Student: Which surface of the plasmid stabilization protein ParE does this nanobody cover?

Target: MPRQRWRVRLTAAAERDVLGIVLWTAEHFGAEQARRYRATIFAALRDLDDGPDATGTRVRAELGRNLRSLHVARRGRRGRHIILFTTFDNARIEIVRILHDSRDLARHLPADRNEE

Starting nanobody: QVQLVESGGGLAKPGGSLRLSCVATGTISRMNIMGWYRQAPGKDRELVAEIANGGRIHYADSVKGRFTISRDDAKNAVYLQMSDLKSEDTAVYYCNIEQFSWRGSVLEDSDYWGQGTRVTVSS

In silico complex, binder last:
Amino acid sequence: MPRQRWRVRLTAAAERDVLGIVLWTAEHFGAEQARRYRATIFAALRDLDDGPDATGTRVRAELGRNLRSLHVARRGRRGRHIILFTTFDNARIEIVRILHDSRDLARHLPADRNEE
Amino acid sequence: QVQLVESGGGLAKPGGSLRLSCVATGTISRMNIMGWYRQAPGKDRELVAEIANGGRIHYADSVKGRFTISRDDAKNAVYLQMSDLKSEDTAVYYCNIEQFSWRGSVLEDSDYWGQGTRVTVSS
């Protein structure tokens, strides 16, 4: 049977998140550590090619409609960031933000404004 | 294909200034980091400064407060303003662009380097 491949795209905000994480890591831990952590983030993004229900994803209805998350610390890799993404009917995933897991995720997503 | 051309190197006295320029040809993705590295004789190449698209900047500790990195996206250019130069700043300086782009569902990264421009600081 043909395998379903999902198209993963980053928003401009998520692109800036990736670049900020890379530069911050290089500043505090050096260029080699930044390259390794970038690979960790990209590996998690590639795992979403298997779809929004890949192992480790979570539905985040409390943060927004069709919102899901995937923590980058997976498959033996270490990390402190969460990928927040939405899905579309045409097998597309949009990466909304990539945020440090210590952040208040709701503060950076306006889900409560839309409901209230 | 991205090609990088550096300029602005030369001889300076201690305490002096130089401005390095690097112009890229070709198409650069929005997800890019432009930077400068240097290599002194007999030493490993080291990072000097980086600036991401979106403006976030990182400097090596050895140059903070003395060097300023900037970019001009209309010209695909990155600059390094070097002030208060010291003899330990003597090196070949290399322009670097690291970019990330989608090709279908695959995120690819590419790393481009210039040929280098020599900076010599001596009395």
């Amino acid at each position: 049977m043909p395998r379903q491949r999902w198209r993963v795209r980053l928003t401009a905000a998520a692109e800036r998140d990736v670049l900020g994480i890379v530069l911050w890591t290089a500043e505090h831990f050096g260029a080699e550590q930044a390259r390794r952590y970038r690979a960790t983030i990209f590996a998690a993004l590639r795992d979403l090619d298997d779809g929004p229900d890949a192992t480790g994803t979570r539905v985040r209805a409390e943060l927004g409609r069709n919102l899901r998350s995937l923590h980058v610390a997976r498959r033996g890799r270490r990390g402190r960031h969460i990928i927040l993404f939405t899905t579309f009917d045409n097998a597309r995933i949009e990466i909304v933000r990539i945020l440090h897991d210590s952040r208040d995720l709701a503060r950076h997503l306006p889900a409560d404004r839309n409901e209230e | 294909q991205v090609q990088l051309v550096e300029s602005g190197g030369g001889l300076a006295k201690p305490g002096g200034s130089l401005r390095l320029s690097c112009v890229a040809t070709g198409t650069i993705s929005r997800m890019n980091i432009m930077g400068w590295y240097r290599q002194a004789p007999g030493k490993d190449r080291e990072l000097v400064a980086e600036i991401a698209n979106g403006g976030r900047i990182h400097y090596a500790d050895s140059v903070k407060g003395r060097f300023t990195i900037s970019r001009d996206d209309a010209k695909n250019a990155v600059y390094l303003q070097m002030s208060d130069l010291k003899s330990e700043d003597t090196a070949v300086y290399y322009c670097n662009i690291e970019q990330f782009s989608w090709r279908g569902s695959v995120l690819e990264d590419s790393d481009y380097w210039g040929q280098g421009t020599r900076v010599t600081v001596s009395s």

Tutor: A mostly helical face, where hydrophobic side chains lie between charged ones. The structures are computed rather than measured, so every effect on binding is a prediction too. Each round changes the best design so far and is judged against it. Swapped residues are the nanobody's, and the residues they touch are ParE's.

Student: In CDR3, F100 rests against ParE's L19, R38 and F42. What does F100->G do?

Tutor: Predicted affinity falls sharply, and no reliable pose emerges. Glycine probably leaves a hollow where the ring covered hydrophobic surface.

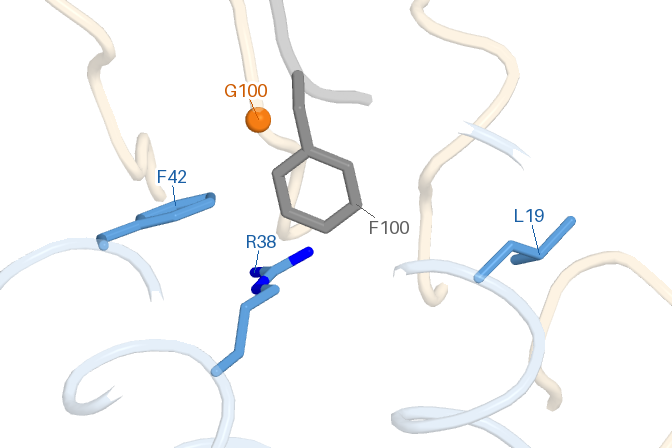
F100->G beside ParE's L19, R38 and F42, with the old side chain gray, the new residue orange and target residues blue. Throughout, dashed lines are the polar contacts of just the one model drawn; only those that persist from model to model count as bonds in the text.

Student: And N32->D/F100->G, which also changes a CDR1 residue that grazes L19?

Tutor: Computed binding goes far down, with no dependable placement. Losing the ring does that alone, so the aspartate's effect is unknown.

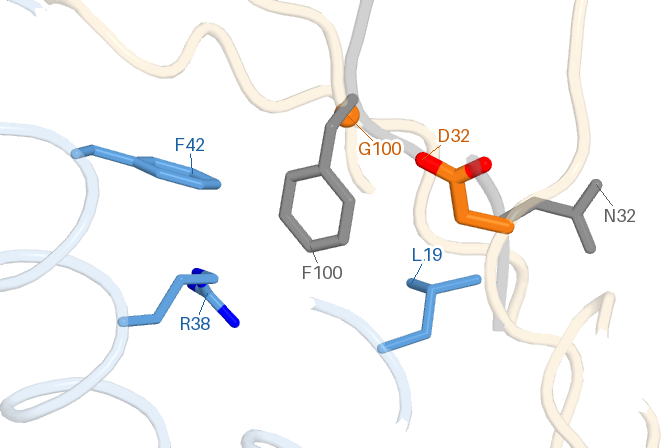
N32->D/F100->G laid onto the earlier pose, near ParE's L19, R38 and F42.

Student: M31 in CDR1 lies against L10, E15 and V18. What about M31->K?

Tutor: This is expected to be a much weaker binder, and its pose is uncertain. Despite the nearby E15, a charge probably suits this largely greasy spot poorly.

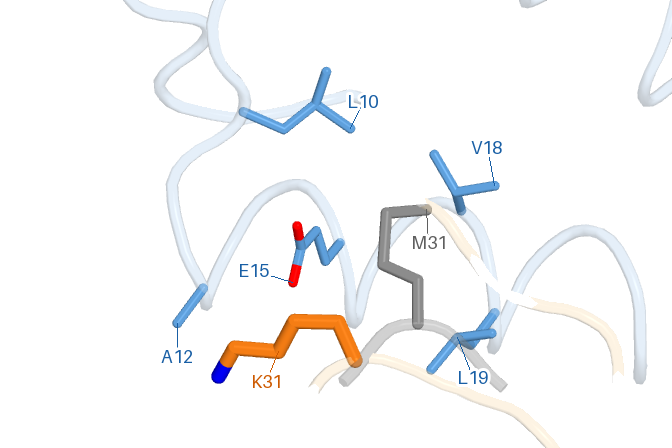
M31->K among ParE's L10, A12, E15, V18 and L19.

Student: How does N53->A fare in CDR2, where the asparagine only brushes L19?

Tutor: It underperforms badly in silico, without a trustworthy pose. So faint a contact doesn't explain that; perhaps asparagine supports the loop's shape.

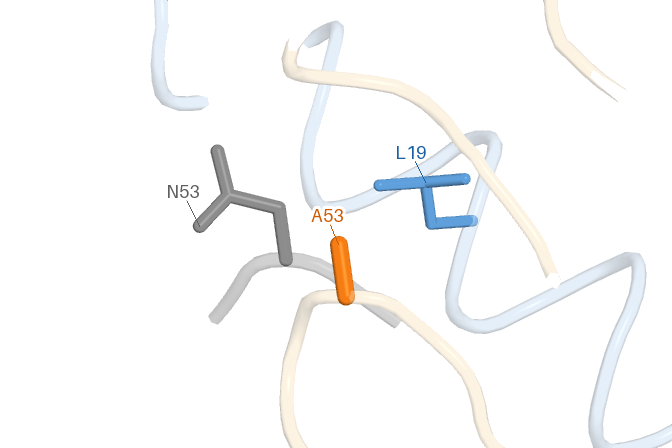
N53->A beside ParE's L19.

Student: S105 in CDR3 hydrogen-bonds to R5. What follows from S105->N?

Tutor: The modelled interface improves greatly, and the swap is kept. N105 hydrogen-bonds to the W6 backbone, R9 and D49, and rests against D49. The nanobody's W102 also gains contact with R9. The longer amide, both donor and acceptor, seems to reach partners that serine cannot.

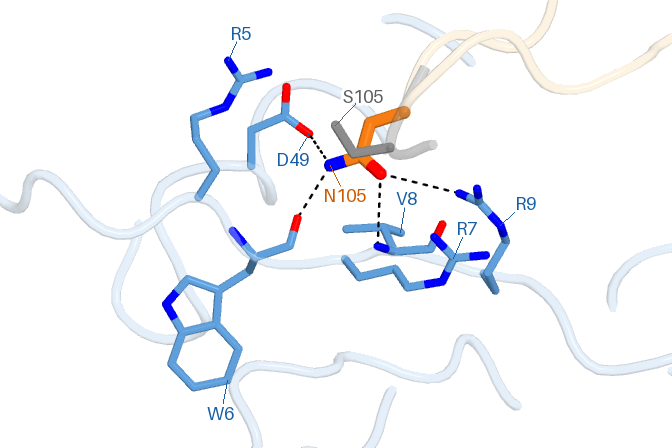
S105->N with ParE's R5 through R9 and D49.

Student: R30 in CDR1 forms a salt bridge with E15. What happens with R30->K?

Tutor: Predicted affinity falls. Lysine keeps the charge but hardly reaches E15, suggesting that arginine's length and forked tip matter.

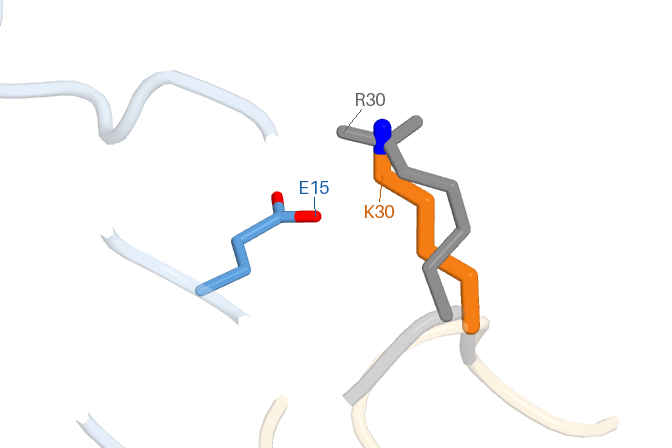
R30->K beside ParE's E15.

Student: M31->L/N105->S changes the residue against L10, E15 and V18, and the one bonded to W6, R9 and D49. The result?

Tutor: The modelled interface deteriorates severely, leaving no clear pose. Restoring serine presumably sacrifices those bonds, but leucine's share cannot be separated.

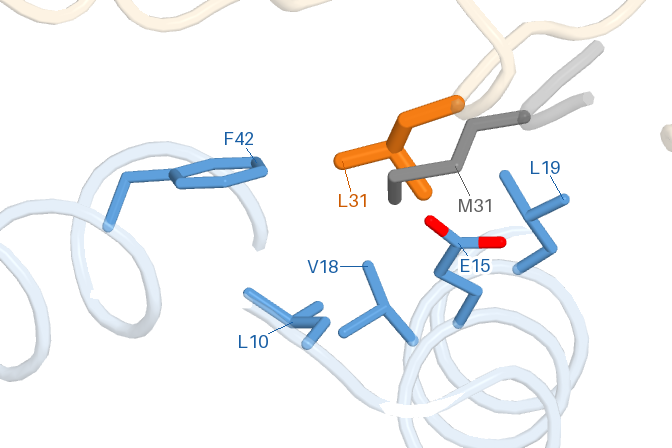
M31->L among ParE's L10, E15, V18, L19 and F42.

Student: What of I33->P, at a CDR1 residue touching L19, V22 and L23?

Tutor: Computed binding drops steeply, and the placement is unresolved. Proline may both remove hydrophobic contact and distort the backbone.

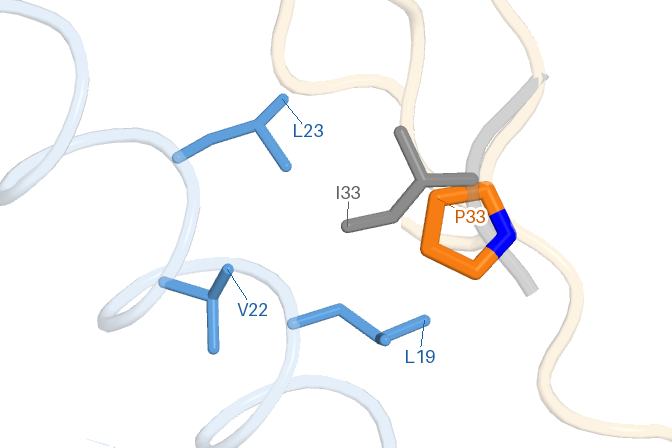
I33->P laid onto the earlier pose, by ParE's L19, V22 and L23.

Student: Back at the ring covering L19, R38 and F42, what does F100->S give?

Tutor: A far weaker binder is expected, with no convincing pose. Like glycine, small polar serine probably cannot fill that space.

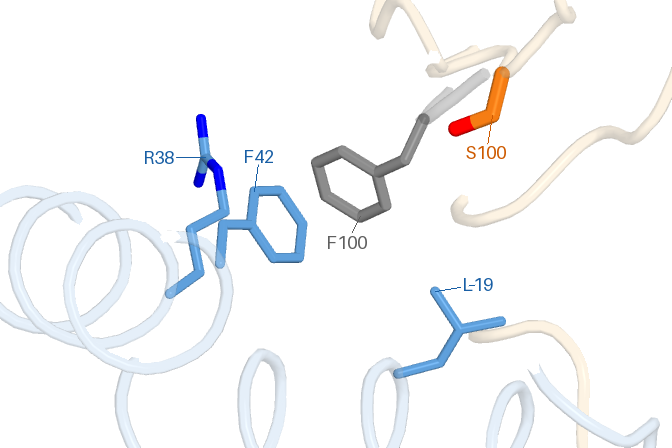
F100->S laid onto the earlier pose, by ParE's L19, R38 and F42.

Student: N53 now skims R16 and L19. How about N53->D?

Tutor: Predicted affinity falls a long way. Aspartate skims the same residues, so the contacts offer no explanation. Taken with alanine, it hints that the amide itself matters.

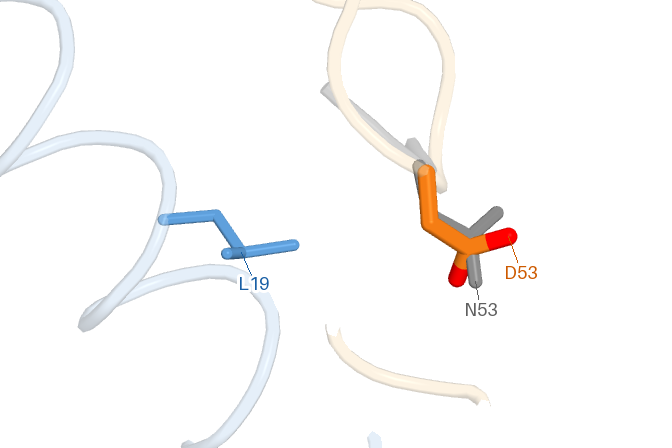
N53->D beside ParE's L19.

Student: And I57->R in CDR2, where isoleucine has marginal contact with L23?

Tutor: Computed binding is essentially unchanged, so I57 stays. Arginine is just as peripheral, which may be why it is tolerated.

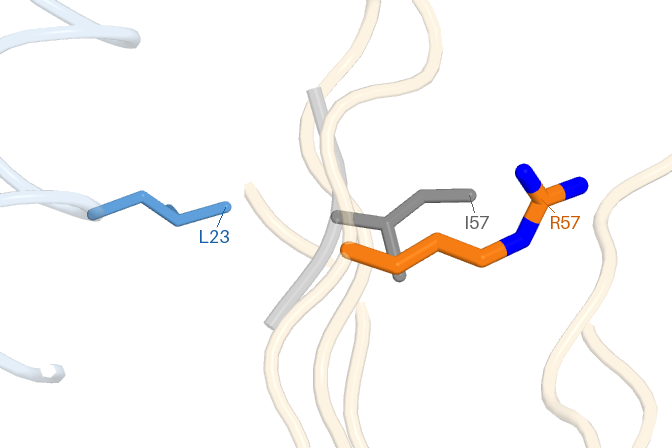
I57->R beside ParE's L23.

Student: Its neighbor H58 leans on E27. What does H58->N do?

Tutor: It outperforms the best design so far in silico and is carried forward. N58 touches both E27 and L23 and hydrogen-bonds to the L23 backbone. The compact amide likely fits this part of the helix better than the ring.

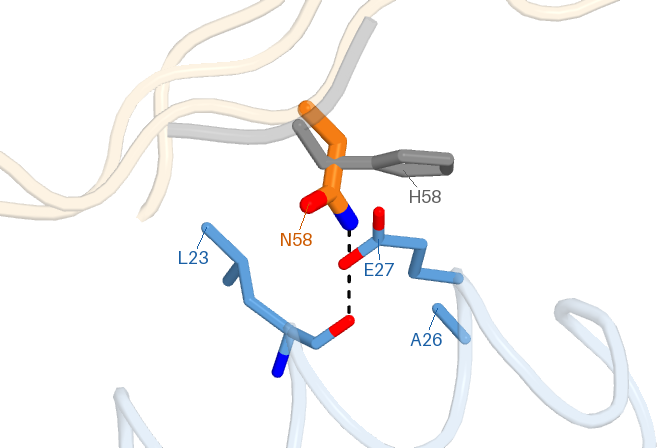
H58->N with ParE's L23, A26 and E27.

Student: What about M31->N/N105->L? M31 meets L10, E15 and V18, while N105 now bonds to D49 and the backbone of W6 and V8.

Tutor: The pair underperforms heavily in silico, and no pose is credible. Leucine's side chain cannot hydrogen-bond, and asparagine is shorter and more polar than methionine. Either or both could be responsible.

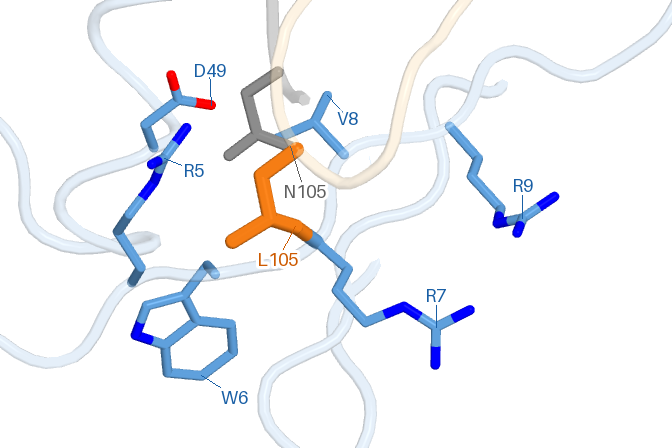
N105->L with ParE's R5 through R9 and D49.

Student: N32 makes only glancing contact with L19. How does the round with N32->A go?

Tutor: Predicted affinity plunges, with the pose left in doubt. Contacts don't account for it, though N32 might help organize CDR1.

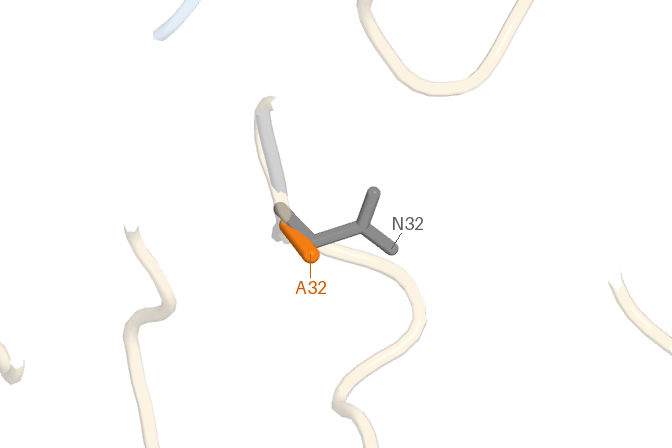
N32->A, with no ParE residue close enough to be drawn.

Student: G104 in CDR3 hydrogen-bonds to R9 through its own backbone. And G104->P?

Tutor: The modelled interface deteriorates greatly. Proline makes no lasting contact with ParE, and the nanobody's N58 loses its bond and packing with L23. The rigid ring may reshape the loop and shift the whole binder.

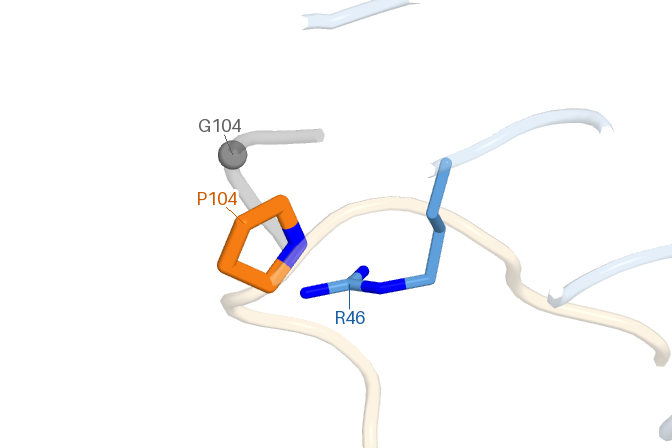
G104->P near ParE's R46, with the old binder laid onto the new pose.

Student: R56 in CDR2 lies on G20 and L23, and F100 on L19, R38 and F42. What comes of R56->M/F100->Y?

Tutor: Computed binding goes up, and both swaps are kept. The old contacts persist, while M56 adds W24 and Y100 adds V18 and V22. Broader hydrophobic packing is a plausible reason, but neither swap can be credited alone.

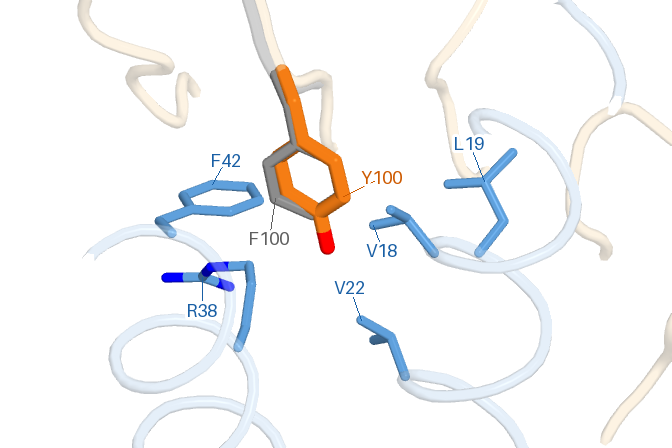
F100->Y among ParE's V18, L19, V22, R38 and F42.

Student: Which design is best overall?

Tutor: The one carrying R56->M/H58->N/F100->Y/S105->N, which is expected to be a much stronger binder than the start and has a confidently modelled interface.

Its sequence: QVQLVESGGGLAKPGGSLRLSCVATGTISRMNIMGWYRQAPGKDRELVAEIANGGMINYADSVKGRFTISRDDAKNAVYLQMSDLKSEDTAVYYCNIEQYSWRGNVLEDSDYWGQGTRVTVSS

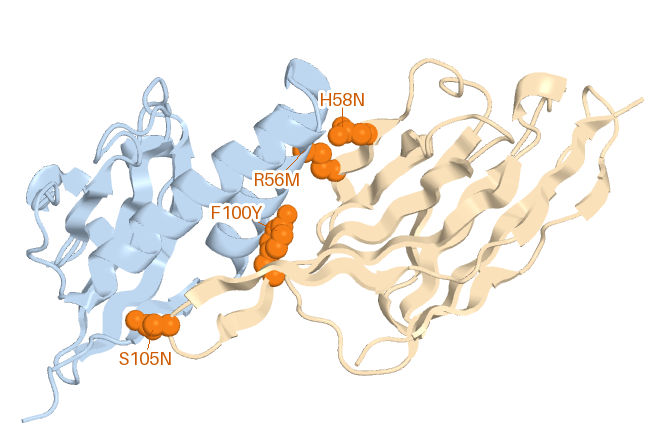
The whole final complex, with ParE pale blue, the nanobody pale orange and side chains that differ from the start as orange spheres.

Student: So what does ParE want from a binder?

Tutor: The predictions favor hydrophobic cover for its helical face: an aromatic ring at nanobody position 100 over L19, R38 and F42, and isoleucine at 33 against L19, V22 and L23. Methionine suits 31, although only lysine is tried there alone, and methionine at 56 is favored together with tyrosine at 100.

Around that core they favor well-placed polar groups. Asparagine at 105 bonds to ParE's D49 and the backbone of W6 and V8, asparagine at 58 bonds to the L23 backbone, and arginine at 30 pairs with E15. The nanobody's E98 and D109 keep salt bridges to ParE's R38, though no swap tests them.

They argue against tiny residues at 100, lysine at 30 or 31, and proline at 33 or 104. They also favor keeping the nanobody's N32 and N53, even though both scarcely meet the target.